Side chain changes in a minibinder against a PilZ domain

The target was a PilZ domain-containing protein from an unclassified Novosphingobium.

Target sequence: MQPRQETRSPILWRVQVRAENGLRSFGHMIDLSAGGCCIEAEDKPPRIKSRILVRPDGLDGFAAQVQWVRGRQFGAAFDRPIYGPVLDHFVRKHAALAPYVSLGALG

Starting binder sequence: LEKIKKLLKEAGVSEKDIEKLVDKGKFPYMNYIVQAIEVKLENKTIYIQIMKNKKGEEWAPMFFVVDGDDVSMFEDFEKFKKFLQQ

A model of the two together, with the target as the first chain:
Amino acid sequence: MQPRQETRSPILWRVQVRAENGLRSFGHMIDLSAGGCCIEAEDKPPRIKSRILVRPDGLDGFAAQVQWVRGRQFGAAFDRPIYGPVLDHFVRKHAALAPYVSLGALG
Amino acid sequence: LEKIKKLLKEAGVSEKDIEKLVDKGKFPYMNYIVQAIEVKLENKTIYIQIMKNKKGEEWAPMFFVVDGDDVSMFEDFEKFKKFLQQ
């Protein structure tokens, strides 16, 4: 079995993405692990290696760095991990109704 | 650990609950060591996450508050304190 923090769980959770210059954009977090997430941007994704704040509704947000960009989807690595029991709560609360592979990556 | 207990007391957590805290251990993350502490209250659970570089220099703690199906997260102690006292 793979370690839990390496497993990406399918979710659907609306997020604001804030760039270092304060510009805001929106998207949906479509998978989540202790160390990162995949987001499908509503418009343009952020630039690779740029630093962002991923802000799901009601949270301070996760400081992160963009690791990859593919179409409208991008992956971000968190500066601080999500503690496992907390990750479990997020995944349960925001679980996708149907499993998706990646909304934009199949193209 | 003593700094975390002082912060919890400042946030209004009872001494009895603070005495029951559980050190969940340390684990690596990137170039850092992360420590998690659990504090159970009557109807909520607080998780405190401390991140240190290899020299032992600490980031400010991150706080998670689990209340049933709701989870709140704070990187700022004053916001965490305000949330607990509302």

All structures and binding effects described here were computed, and none was measured.

The first mutant put glutamate in place of the binder's Pro61, tyrosine in place of Phe64 and asparagine in place of Asp69. It was expected to be a weaker binder than its parent, the starting design. Phe64 had rested against target Val86; tyrosine kept that contact and added hydrogen bonds to the backbone of target Pro81 and Tyr83. Glu61 took over from binder Ala60 in bonding to target Arg80, and Asn69 bonded to target His89 and Lys93. Binder Trp59 lost its contact with Arg80, but the contacts did not clearly explain the decline.

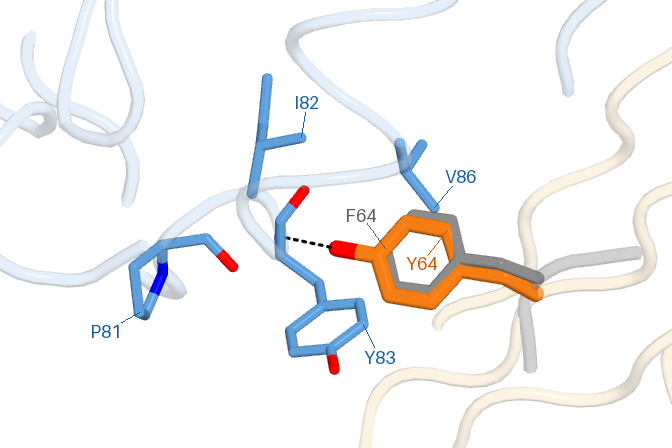
Tyrosine in place of Phe64 near target Pro81, Ile82, Tyr83 and Val86, with the old side chain gray, the new one orange and the target blue. Throughout, dashed lines are the polar contacts of just the one model drawn; only those that persist from model to model count as bonds in the text.

With proline in place of Phe64, predicted affinity decreased sharply, and no reliable bound structure emerged. Position 64 lies in the binder's fourth strand. Proline lacks a backbone NH and fits poorly in a sheet, so it probably disturbed the strand as well as removing the ring from target Val86.

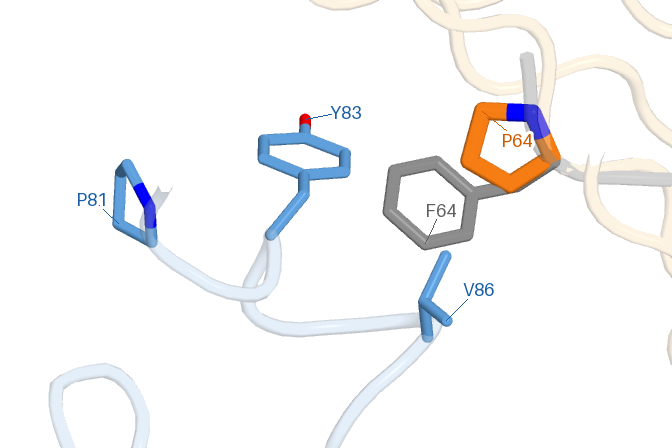
Proline in place of Phe64, with target Pro81, Tyr83 and Val86.

Methionine in place of Tyr47, with histidines in place of Val66 and Met73, was computed to be very unfavorable. The complex could not be modelled with confidence. In the parent, Tyr47 lay against target Tyr83 and Val86, Val66 against target His89, and Met73 across target Leu59 to Phe62. Polar rings may have suited these packing sites poorly, though no change was tested alone.

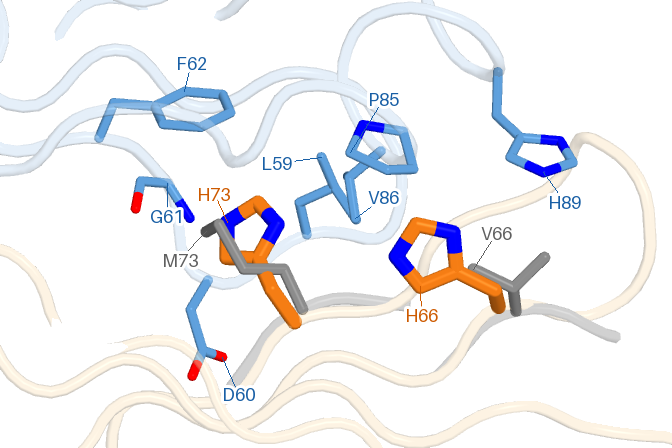
Histidines in place of Met73 and Val66, overlaid on the parent's pose, with target Leu59 to Phe62, Pro85, Val86 and His89.

The mutant with leucine in place of Lys24 was expected to be a much weaker binder, and its placement on the target was uncertain. Lys24, in the first strand, had lain against target Tyr83. Lysine can run its long chain along an aromatic ring while offering a positive charge, and short, branched leucine may have been a poor substitute.

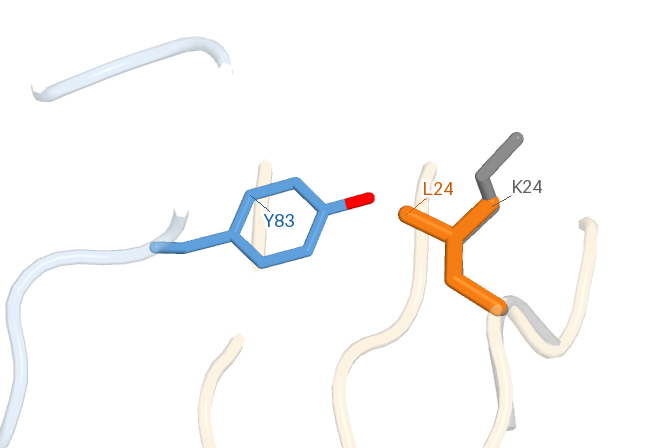
Leucine in place of Lys24, beside target Tyr83.

Another mutant combined threonine in place of Asp70, alanine in place of Met73 and leucine in place of Glu75. Predicted affinity fell steeply, leaving no dependable model of the complex. Asp70 had formed a salt bridge with target Lys93, and Glu75 one with target Arg80. Neutral replacements cannot pair with those charges, and alanine offers little to the patch around target Phe62. Any of these losses could have contributed.

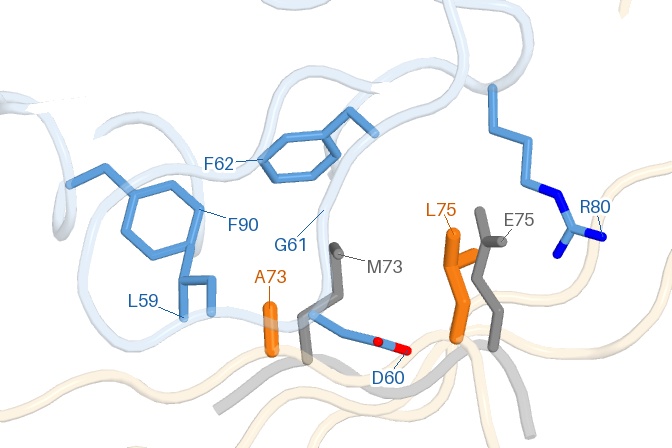
Alanine in place of Met73 and leucine in place of Glu75, with target Leu59 to Phe62, Arg80 and Phe90.

Aspartate in place of Gly68, tyrosine in place of Asp70 and leucine in place of Glu75 were together computed to be strongly unfavorable. No trustworthy binding arrangement was found. Met73 stayed, but the acids facing target Lys93 and Arg80 were again gone. That suggested the salt bridges mattered, although replacing a loop glycine near target His89 could also have been costly.

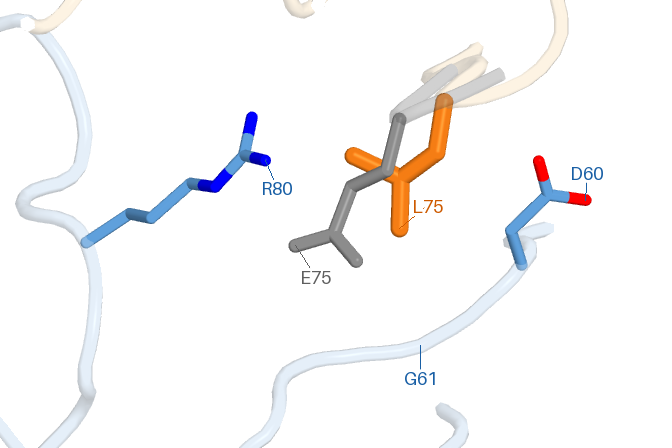
Leucine in place of Glu75, with target Asp60, Gly61 and Arg80.

With leucine in place of both Lys24 and Phe64, and arginine in place of Ala60, the design was expected to be a far weaker binder. Its docking was unresolved. Ala60 had made a backbone hydrogen bond to target Arg80, so the arginine risked bringing like charges together. However, Leu24 alone had already caused a large predicted loss, so little could be learned about the other changes.

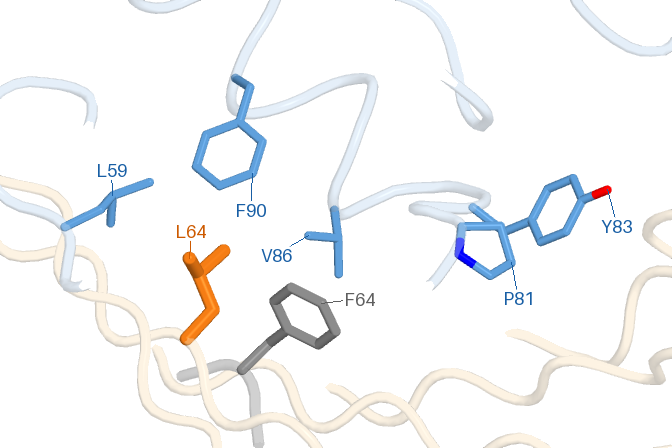
Leucine in place of Phe64, with target Leu59, Pro81, Tyr83, Val86 and Phe90.

Methionine in place of Lys24 decreased predicted affinity, though less than leucine had. Like lysine, it lay against target Tyr83. An unbranched chain apparently preserved the packing, and the remaining deficit may have reflected the missing charge.

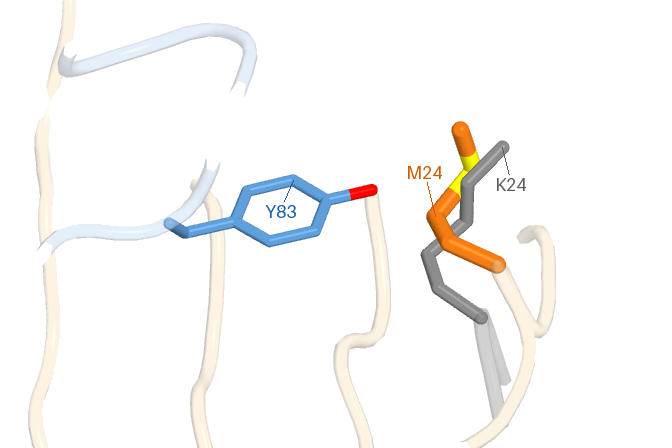
Methionine in place of Lys24, beside target Tyr83.

Leucine in place of Met30, tyrosine in place of Gln49 and histidine in place of Gly68 brought a large decrease in predicted affinity. The binder had no convincing position on the target. Met30 and Gly68 had only grazed it, whereas Gln49, in the third strand, had hydrogen bonded to the backbone of target Pro81 and Tyr83. A bulky tyrosine could hardly copy that amide's geometry, making it a plausible but unproven cause.

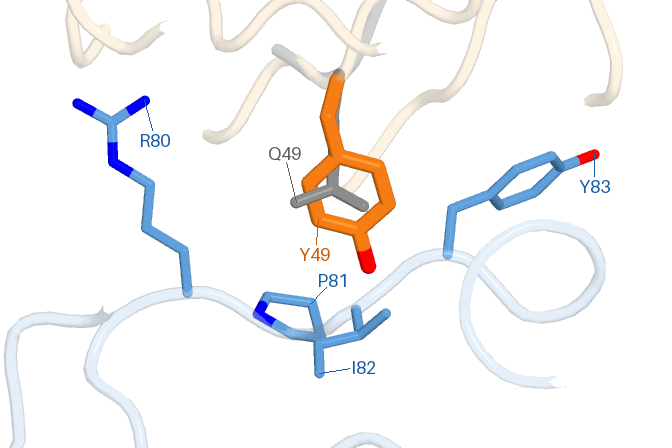
Tyrosine in place of Gln49, overlaid on the parent's pose, with target Arg80, Pro81, Ile82 and Tyr83.

Serine in place of Phe64 was computed to be unfavorable. The small side chain scarcely reached target Val86, and binder Gln49 lost its hydrogen bond to target Tyr83. New bonds from binder Asp69 to target His89 and Lys93 apparently did not compensate.

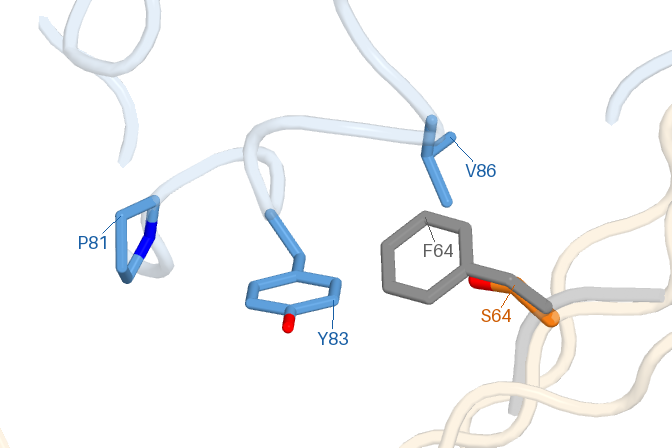
Serine in place of Phe64, with target Pro81, Tyr83 and Val86.

With alanine in place of Phe64, the mutant was expected to be a weaker binder. Contact with target Val86 again faded, and the same Gln49 bond disappeared. Since nonpolar alanine behaved like serine, the likely problem was lost bulk, with the phenyl ring both covering Val86 and supporting nearby contacts.

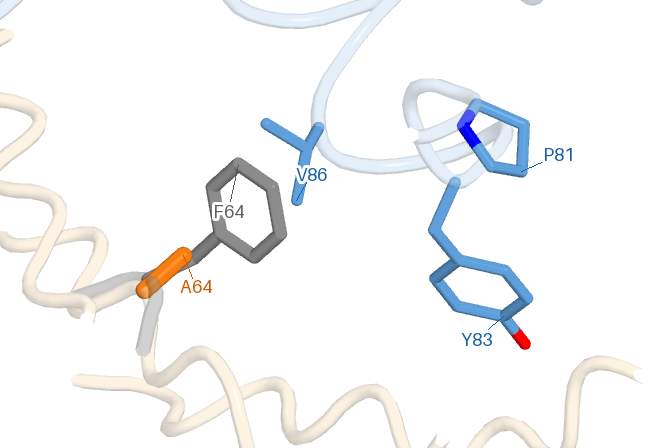
Alanine in place of Phe64, with target Pro81, Tyr83 and Val86.

Methionine in place of the binder's Leu1 increased predicted affinity, and this mutant became the parent. Neither residue made lasting contact with the target, so the contacts did not explain the gain.

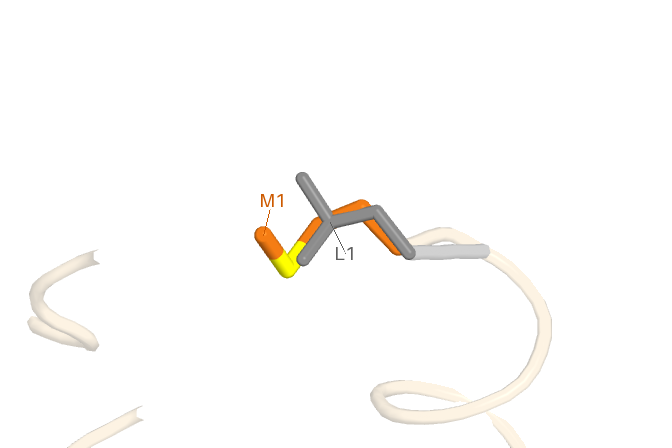
Methionine in place of the binder's Leu1, with no target residue close enough to draw.

On this new parent, tyrosine in place of Phe27 was computed to be unfavorable. Phe27, in the first strand, had packed against target Pro81 and Tyr83, while tyrosine only brushed them. The added hydroxyl may have shifted the ring off this largely nonpolar surface.

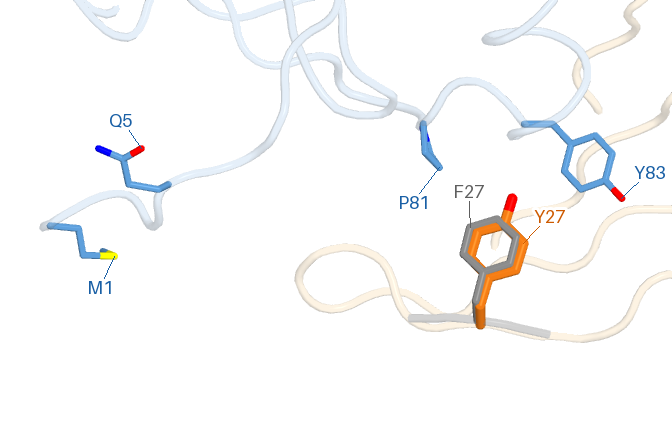
Tyrosine in place of Phe27, with target Met1, Gln5, Pro81 and Tyr83.

Predicted affinity dropped greatly with glutamine in place of Lys24. Glutamine kept the contact with target Tyr83 and even added a hydrogen bond to it, so the contacts alone did not account for the loss. Leucine, methionine and glutamine all lack lysine's positive charge, which pointed to a role for that charge.

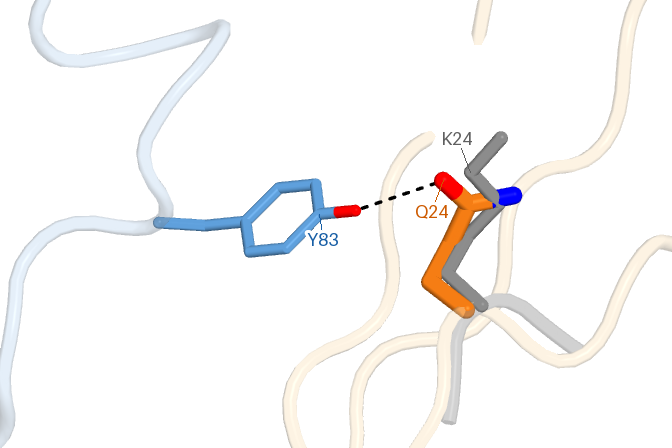
Glutamine in place of Lys24, beside target Tyr83.

Lysine in place of Met51 was computed to be highly unfavorable and gave no credible bound structure. Met51, in the third strand, had lain against target Arg80. Methionine can pack along an arginine without repulsion, whereas lysine probably set one positive charge beside another.

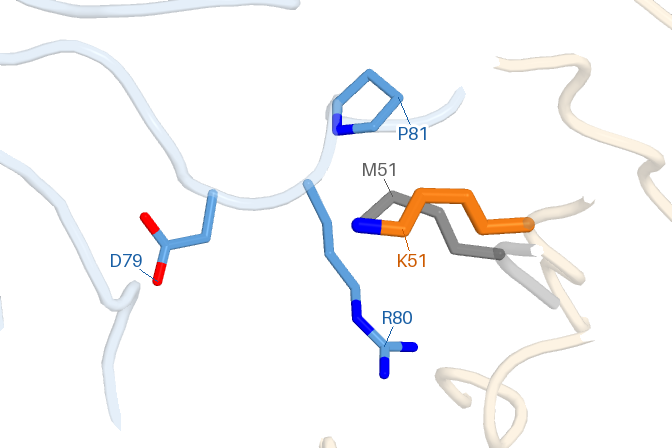
Lysine in place of Met51, with target Asp79, Arg80 and Pro81.

The mutant with tyrosine in place of Phe27, glycine in place of Pro61 and leucine in place of Met73 was expected to be a stronger binder, and it became the parent. Pro61 had only skimmed target Arg80, but glycine, which has the backbone NH that proline lacks, formed a backbone hydrogen bond to it. Leu73 kept methionine's contact with target Phe62 and gave up target Gly61. Binder Phe64 gained contact with target Tyr83, and binder Glu75 bonded to the backbone of target Ala63, while binder Tyr47 left target Val86 and Trp59 left target Asp79 and Arg80. Tyr27 again made little contact. Because it had been unfavorable alone, the gain probably came from Gly61, Leu73 or the combination.

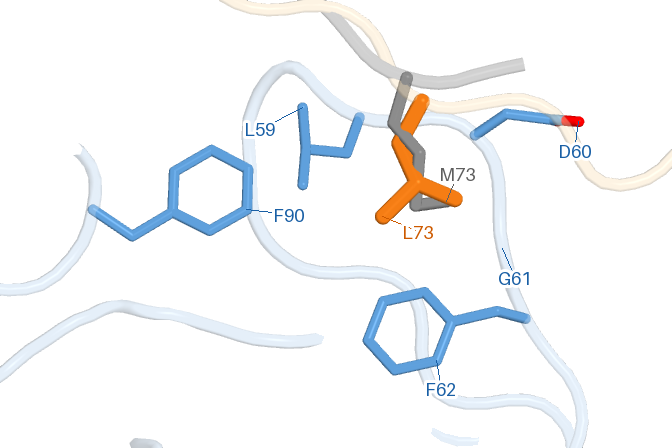
Leucine in place of Met73, with target Leu59 to Phe62 and Phe90.

Proline in place of Ala36 caused a large decrease in predicted affinity. It still touched target Tyr83, as alanine had, but binder Gln49 no longer packed against target Pro81. Proline likely distorted the second strand, a cost that new contact between binder Leu73 and target Phe90 did not offset.

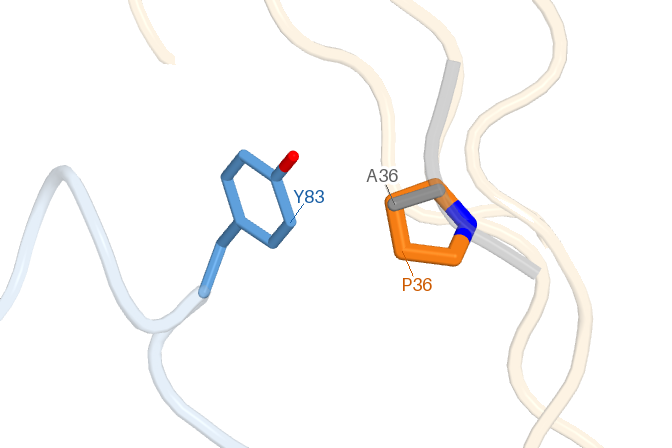
Proline in place of Ala36, beside target Tyr83.

With arginines in place of Gln35 and Lys52, and glutamate in place of Asp76, predicted affinity was essentially unchanged. None of these positions had a persistent target contact before or after, which probably explained the tolerance. The parent was retained.

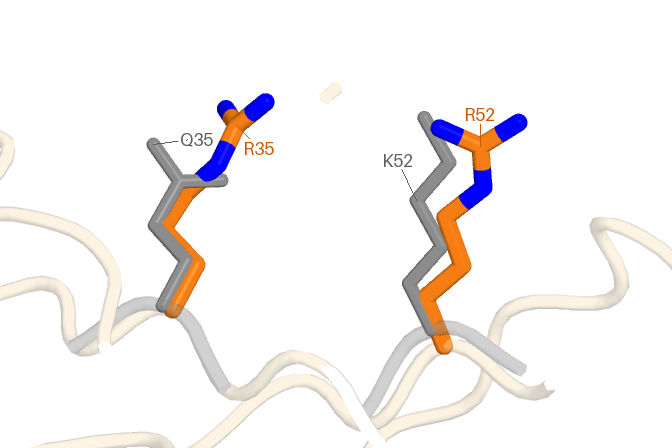
Arginines in place of Gln35 and Lys52, with no target residue close enough to draw.

Glutamate in place of Lys6 was computed to be about neutral and was not kept. This position in the first helix had no stable target contact with either charge. Binder Phe74 picked up a contact with target Asp60, without evident benefit.

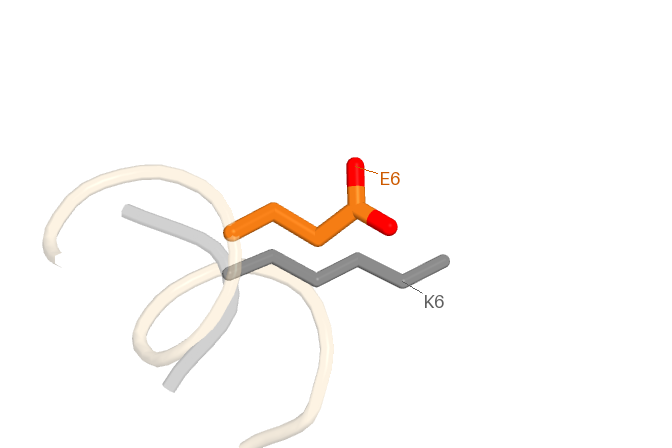
Glutamate in place of Lys6, with no target residue close enough to draw.

The best design overall carried methionine in place of Leu1, tyrosine in place of Phe27, glycine in place of Pro61 and leucine in place of Met73. It was expected to be a much stronger binder than the starting design, and its interface was modelled with confidence.

Final binder sequence: MEKIKKLLKEAGVSEKDIEKLVDKGKYPYMNYIVQAIEVKLENKTIYIQIMKNKKGEEWAGMFFVVDGDDVSLFEDFEKFKKFLQQ

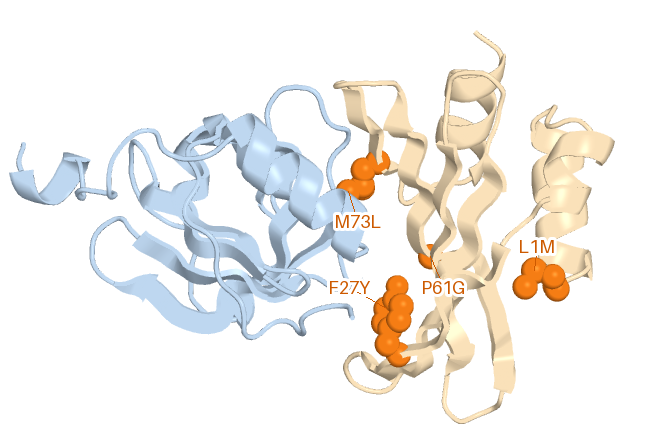
The final complex, with the target pale blue, the binder pale orange and the side chains that differ from the start as orange spheres.

The predictions favored a binder whose strands cover the target loop from Arg80 to Tyr83. Around target Tyr83, they favored long, positive Lys24, small Ala36 and bulky, nonpolar Phe64, which also reached target Ile82 and Val86. The best model retained Tyr47 against Tyr83, with the amide of Gln49 and the hydroxyl-bearing Tyr29 bonding to target backbone, though these residues were not tested singly. Target Arg80 was met by neutral Met51 and Met62, the backbone of Gly61 and acidic Glu75. At the edges, nonpolar Val71 and Leu73 covered target Phe90 and Phe62, while Asp70 and Lys79 paired with target Lys93 and Asp60.

The predictions argued against proline at binder positions 36 and 64, small side chains at 64, neutral replacements for Lys24 and a positive charge at 51. Combinations that removed the acids at 70 and 75 were also disfavored. Added hydrogen bonds did not by themselves raise predicted affinity, so the safer course in these models was to preserve the packing and charge pairing already present.